Interviewer: What part of the target does the binder cover?

Designer: A helix and the loops beside it, on a response regulator transcription factor from Caldilineaceae, or possibly one domain of it. The surface mixes hydrophobic side chains with charged and polar ones. Every structure and outcome here is predicted by a model, and none is measured.

Interviewer: The target's sequence is MSPDARSISVMIIAPAGIWRDALVSLVRAQPDLALRSVTDDLTAARSELAQAPVHALIADIGLGEGELAAFAGWLHANAPGVRCVVAVDAQSQQDGFRTMGVHATLLKGCLDEGLLRASVDLAH

The starting design, a 91-residue minibinder, is SRRRRRRRRRERVDRILREANEAQAALIIIIEIAEGNREIVREARELRRFAREIVRLILEGDEDFEEEYREFRRRLKRFFRRYREYLRRRR

Modelled complex:
Amino acid sequence: MSPDARSISVMIIAPAGIWRDALVSLVRAQPDLALRSVTDDLTAARSELAQAPVHALIADIGLGEGELAAFAGWLHANAPGVRCVVAVDAQSQQDGFRTMGVHATLLKGCLDEGLLRASVDLAH
Amino acid sequence: SRRRRRRRRRERVDRILREANEAQAALIIIIEIAEGNREIVREARELRRFAREIVRLILEGDEDFEEEYREFRRRLKRFFRRYREYLRRRR
């Protein structure tokens, strides 16, 4: 157990809406997670990550599959220590992102405290 | 054209299915967060069942799913207002 693991920094990249609001609430309820940023703009996310990377980010499939594939490539080249988790609507979407090198996917319909924590804590 | 009309209907149906599934996912999270508030949990569970019913109506080809969806959206909007107020008072 890491004595300073209280704040795993998290960025959320998702369209504004009810699911994003709920995810924000869930992250904020976790004593070991620190929500650093919420945005719906992958360009803004790239700029923020270039200045100050987070431990993990959760990106919503609603941003676009092609846009997320390009973003994952950018992460590998520019912020390789950042864990990238893509939130998907269906299991069929999970296989596509695994081959693109994202660190994990999560089904939105299965998301709870345990899945959130497991998804963001991939390096340990 | 018949081809264009079928495509537009399919796109609308797909959007409603996605929105209903996202609402269910959000409501699952809210039930966990608000487990100490019986009224919020009860309403969230009712809305989750309503969203499942909309998905079922679509999959069975029921033509009235759009009216049910509009009612669901109205109830969901009111619920989220109450949920945000609950969060504010909790702090």

What happens when it gets the substitutions A25V and L76I?

Designer: That design ranks worse, so the start stays. Both put a beta-branched side chain into a binder helix, the first and third respectively, which helices tend to disfavor. But neither version docks convincingly, so contacts cannot explain the result.

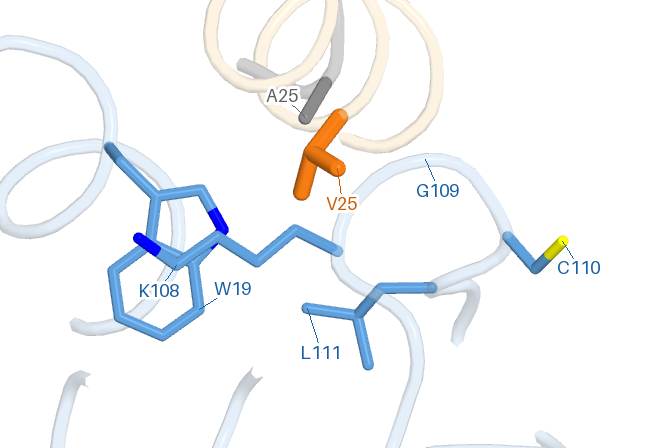
A25V near target Trp19 and Lys108 to Leu111, with the old side chain gray, the new one orange and target residues blue. Here and below, any dashes link polar atoms that lie close in one sampled model; the text follows the consensus of the predictions, so the two can differ.

Interviewer: And F80T, in the third helix?

Designer: It ranks far better and becomes the best design so far. A well-defined pose appears, with the binder's Thr80 against the target's Ile18. Phenylalanine may be too bulky for this spot, while threonine is compact and still offers a methyl group to a hydrophobic neighbor.

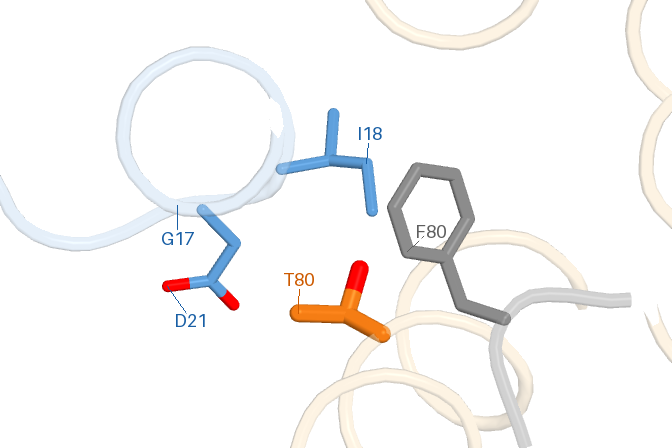
F80T with target Gly17, Ile18 and Asp21.

Interviewer: What does N21T do on top of that?

Designer: The design ranks worse, and Asn21 stays. Neither side chain at this first-helix position makes lasting contact with the target. The binder's Arg84 even gains contact with target Asp21, so the interface leaves the drop unexplained.

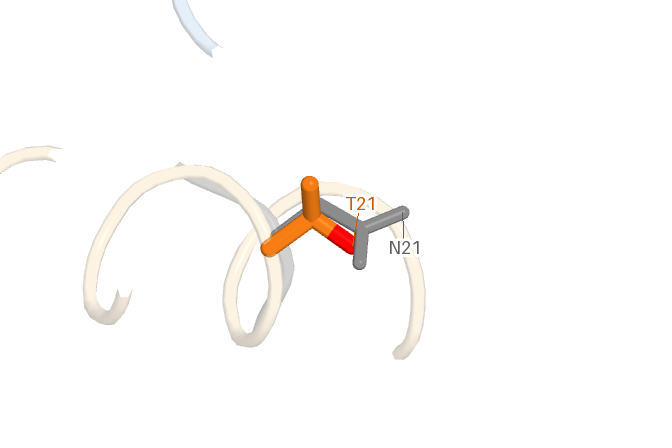
N21T, with no target residue close enough to draw.

Interviewer: How about R18G, E22L, A26L and I33L, all in the first helix?

Designer: Together they rank far worse and are dropped. The binder no longer settles in one place. Its Arg18 and Glu22 had formed salt bridges with target Asp89 and Lys108, respectively. Its Ala26 lay against target Ile18 and Trp19, and its Ile33 against Ser25 and Leu26. Lost charge pairs, crowding at position 26 and a helix-loosening glycine could all contribute.

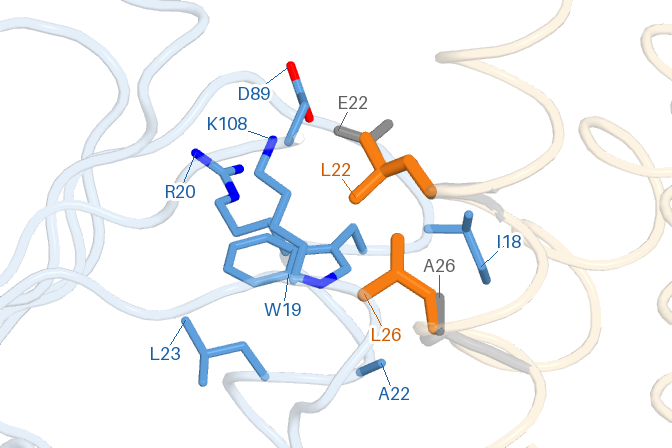
E22L and A26L laid onto the earlier pose, with target residues including Ile18, Trp19 and Lys108.

Interviewer: What about A26Y, I30Y, Y83N and L87Y?

Designer: This design ranks worse and is set aside. The binder docks differently: its Tyr26 reaches target Ile18 but not Trp19, and position 30 loses Ile18 and Ala22. In the third helix, Asn83 gives up the tyrosine's contact with target Asp21 and its hydrogen bond to Ser25, while position 87 trades Ser25 for a graze of Ile18. The added rings may not fit the original arrangement.

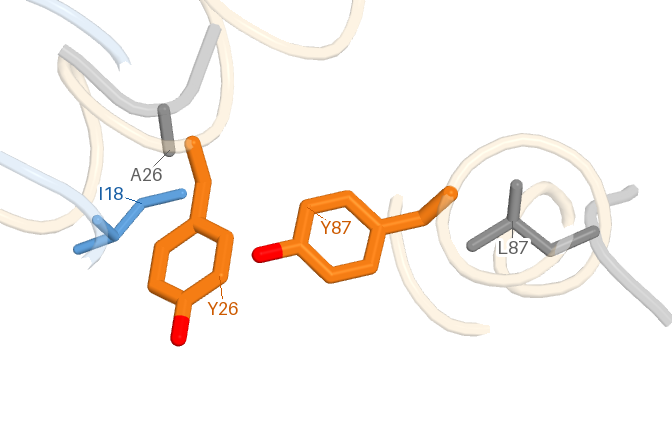
A26Y and L87Y beside target Ile18, with the old binder laid onto the new pose.

Interviewer: And the combination of A26S, I29V, L76I and T80R?

Designer: It ranks far worse, so none is kept. The pose shifts, leaving binder Ser26 only brushing target Ile18, which positions 76 and 80 lose altogether. Binder Ile29 had rested on target Ala22, Leu26 and Leu111, whereas Val29 meets Ile18, Asp21 and Ala22. Disturbing the hydrophobic cover around Ile18 is a plausible cause, though no substitution can be singled out.

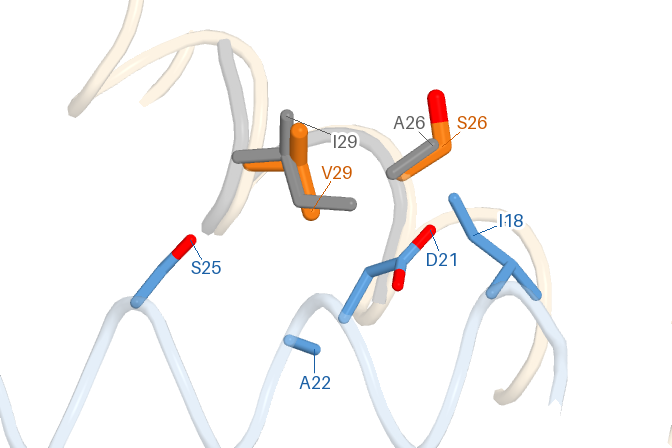
I29V and A26S with target Ile18, Asp21, Ala22 and Ser25, the old binder laid onto the new pose.

Interviewer: What comes of E22K with T80W?

Designer: The pair ranks far worse and is discarded. No dependable pose remains. Binder Glu22 had leaned on target Trp19 and paired with Lys108, despite the acidic Asp60 and Asp89 nearby. A lysine would face Lys108 with the same charge, and tryptophan returns a large ring to position 80. Either could be responsible.

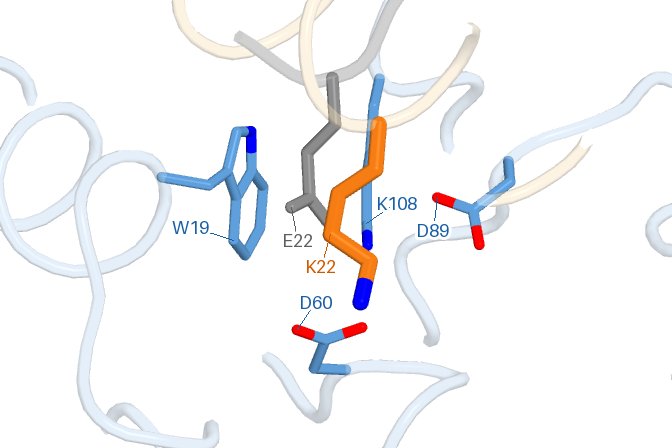
E22K with target Trp19, Asp60, Asp89 and Lys108.

Interviewer: Take R18A, I33L, D62N and Y69F. How do they fare?

Designer: They rank better, and all four join the best design so far. Binder Ala18 only grazes target Asp89, so the arginine's salt bridge is dispensable here. Leu33 keeps target Ser25 and exchanges Leu26 for Ala29. Binder Thr80 gains target Gly17, while Leu87 loosens from Ser25. Asn62, in a loop, and Phe69, in the third helix, stay off the interface. The benefit could come from the binder's own fold, but the credit belongs to the group.

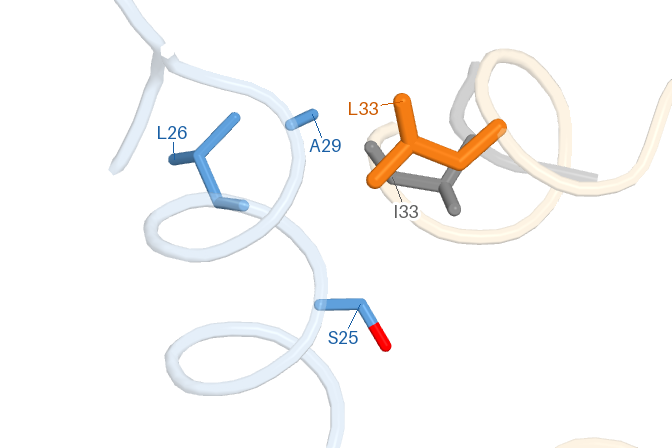
I33L with target Ser25, Leu26 and Ala29.

Interviewer: What happens with I29S and Y83L?

Designer: The result ranks far worse, and both are left behind. The docking becomes uncertain. Serine is a small, polar replacement for an isoleucine that filled the hydrophobic patch of target Ala22, Leu26 and Leu111. Leucine cannot make the hydrogen bond from binder Tyr83 to target Ser25. Both helices probably lose support at once.

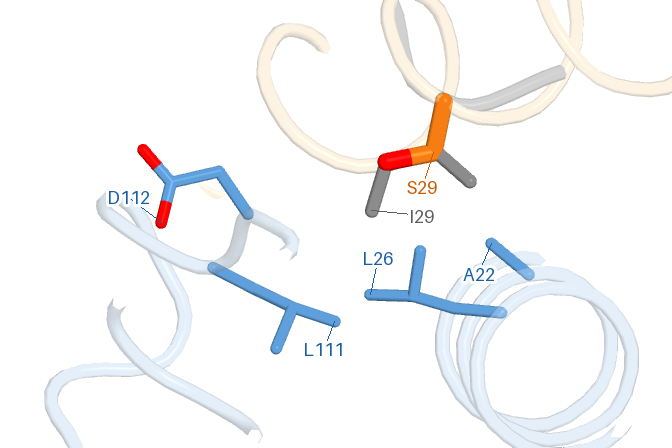
I29S laid onto the earlier pose, with target Ala22, Leu26, Leu111 and Asp112.

Interviewer: And A26V by itself?

Designer: That ranks far worse, so alanine stays. Just two extra methyl groups cost the binder its defined pose. Ala26 sits against target Ile18 and Trp19, and I infer that there is little room for more. That fits the earlier designs with leucine or tyrosine here. Serine is small but polar, and it also came with other changes.

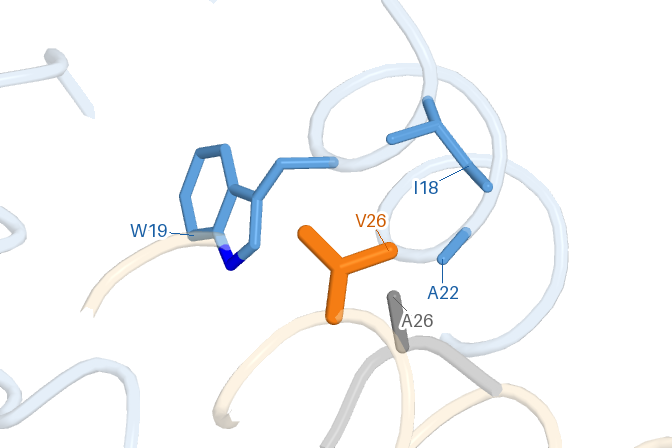
A26V with target Ile18, Trp19 and Ala22.

Interviewer: How does I29W with R84V turn out?

Designer: It ranks far worse and is not carried forward. The prediction cannot place the binder reliably. Tryptophan is hydrophobic but may overfill the patch around target Leu26 and Leu111. Valine also removes the salt bridge between binder Arg84 and target Asp21, so the blame cannot be divided.

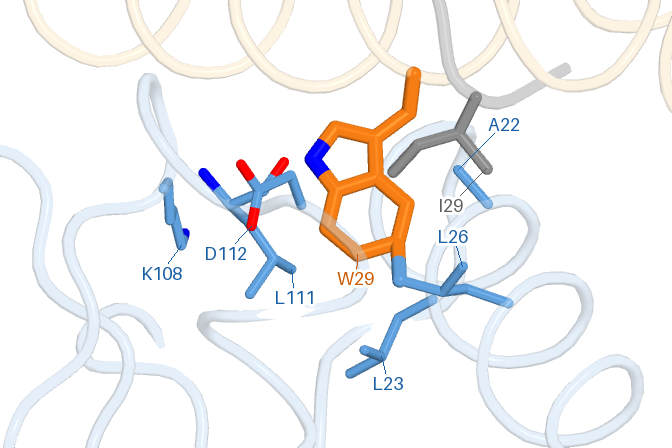
I29W with target residues including Ala22, Leu26 and Leu111.

Interviewer: What about T80H?

Designer: It ranks about the same, and threonine is retained. Binder His80 keeps target Gly17 and Ile18 and adds a hydrogen bond to Asp21. Elsewhere, binder Ala18 settles against target Asp89 and Leu33 loses Ala29. So a small polar ring fits position 80, suggesting that phenylalanine's trouble is its greater size or lack of polarity.

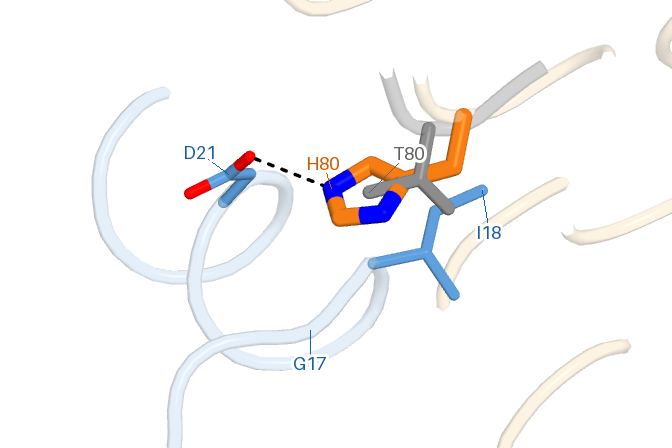
T80H with target Gly17, Ile18 and Asp21.

Interviewer: And R9E, R15E, E22S and E71R?

Designer: Those rank worse and are dropped. The charge reversals at binder positions 9, 15 and 71 lie away from the interface. Ser22 makes a hydrogen bond to target Lys108 but loses the salt bridge and the contact with Trp19. Binder Ala25 moves from target Gly109 to Lys108, Leu33 loses Ala29, and Thr80 loses Gly17. Glutamate's reach and charge seem useful, though the reversals may matter too.

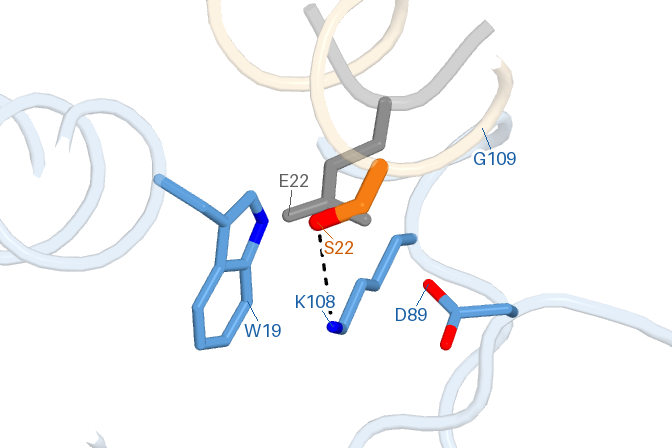
E22S with target Trp19, Asp89, Lys108 and Gly109.

Interviewer: Where do N21R, I30V, L33F and R84K leave things?

Designer: The design ranks about level, so the best design so far stands. Binder Arg21 skims target Gly109 as asparagine did. Val30 keeps target Ile18 but loses Ala22, and Phe33 covers Ser25 and Ala29 just as leucine did. Lys84 loses the bridge to target Asp21 and lies near the positive Arg20. These positions appear tolerant, although gains and losses could be cancelling.

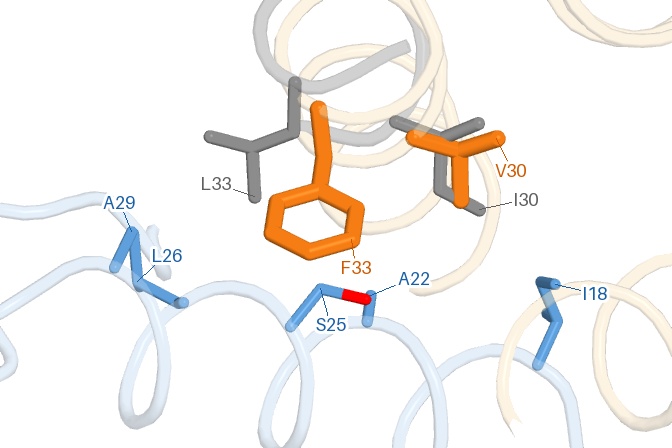
L33F and I30V with target Ile18, Ala22, Ser25, Leu26 and Ala29.

Interviewer: What is the effect of I28S and L87A?

Designer: This design ranks better and is now the best design so far. Binder position 28 stays off the target, and position 87 goes from grazing target Asp21 and Ser25 to grazing only Ser25. Binder Ala18 firms up against target Asp89, while Leu33 loses Ala29. Shedding hydrophobic bulk that does little at the interface may help, but these small contact shifts don't establish why.

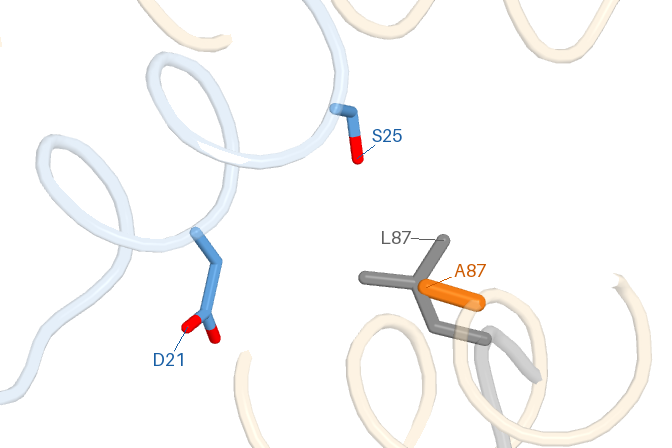
L87A with target Asp21 and Ser25.

Interviewer: How about E22R, A26R, R84Y and A87V?

Designer: They rank far worse, and none survives. The binder is left without a clear placement. Its Arg22 would confront target Lys108, and Arg26 would push a long, charged chain against Ile18 and Trp19. Tyr84 cannot form a salt bridge with target Asp21, and Val87 adds bulk near Ser25. The first two look the likeliest causes, though neither is isolated.

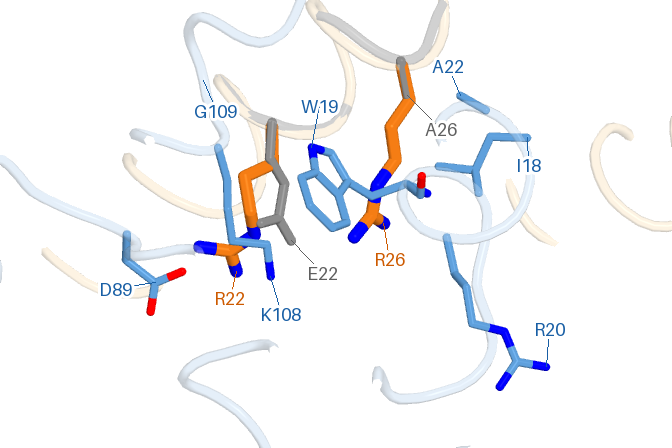
E22R and A26R laid onto the earlier pose, with target residues including Ile18, Trp19 and Lys108.

Interviewer: And Y83M?

Designer: It ranks far worse, so tyrosine stays. Binder Tyr83 lay against target Ile18 and Asp21 and hydrogen-bonded to Ser25, and methionine holds none of these. Binder Ile30 also loses target Ala22, and Thr80 loses Gly17 and Ile18. A rigid ring tipped with a hydroxyl seems to brace this region, which fits the designs containing asparagine or leucine here.

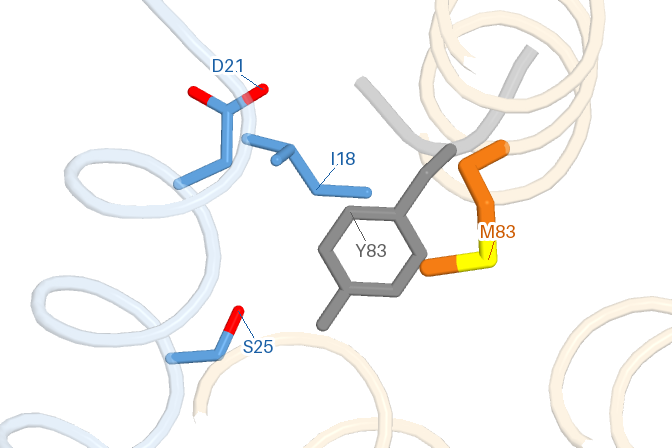
Y83M with target Ile18, Asp21 and Ser25.

Interviewer: Which design is best overall?

Designer: The one carrying R18A, I28S, I33L, D62N, Y69F, F80T and L87A. It ranks far better than the start, and its interface is predicted with confidence.

Its sequence is SRRRRRRRRRERVDRILAEANEAQAALSIIIELAEGNREIVREARELRRFAREIVRLILEGNEDFEEEFREFRRRLKRFTRRYREYARRRR

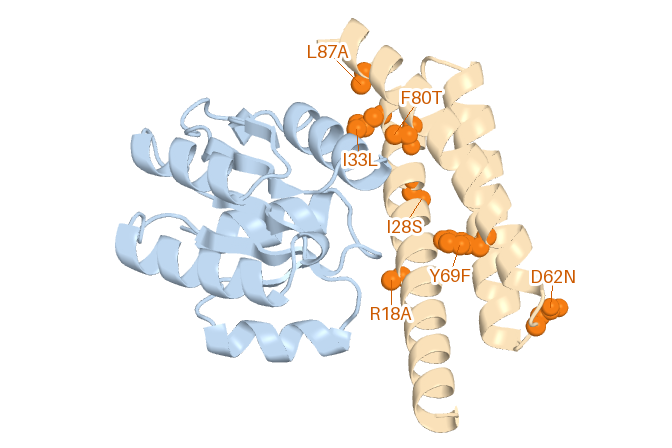
The final complex, target pale blue and binder pale orange, with side chains that differ from the start as orange spheres.

Interviewer: So what does this target want from a binder?

Designer: The predictions favor two helices closing around the target's Ile18, using binder Ala26, Ile30, Leu76, Phe79, Thr80 and Tyr83. The clearest preferences, from single substitutions, are alanine at 26, tyrosine at 83 reaching target Ser25, and a modest polar residue such as threonine or histidine at 80.

With less certainty, they favor isoleucine at 29 for target Ala22, Leu26 and Leu111, and glutamate at 22 for Trp19 and Lys108. Binder Arg84 pairs with target Asp21, though that bridge seems optional. Position 33 accepts leucine or phenylalanine, and alanine suffices at 18 and 87.

The things to avoid are added bulk at 26, large hydrophobic rings at 80, losing the tyrosine at 83, and probably a positive charge at 22 or a marked change of size at 29.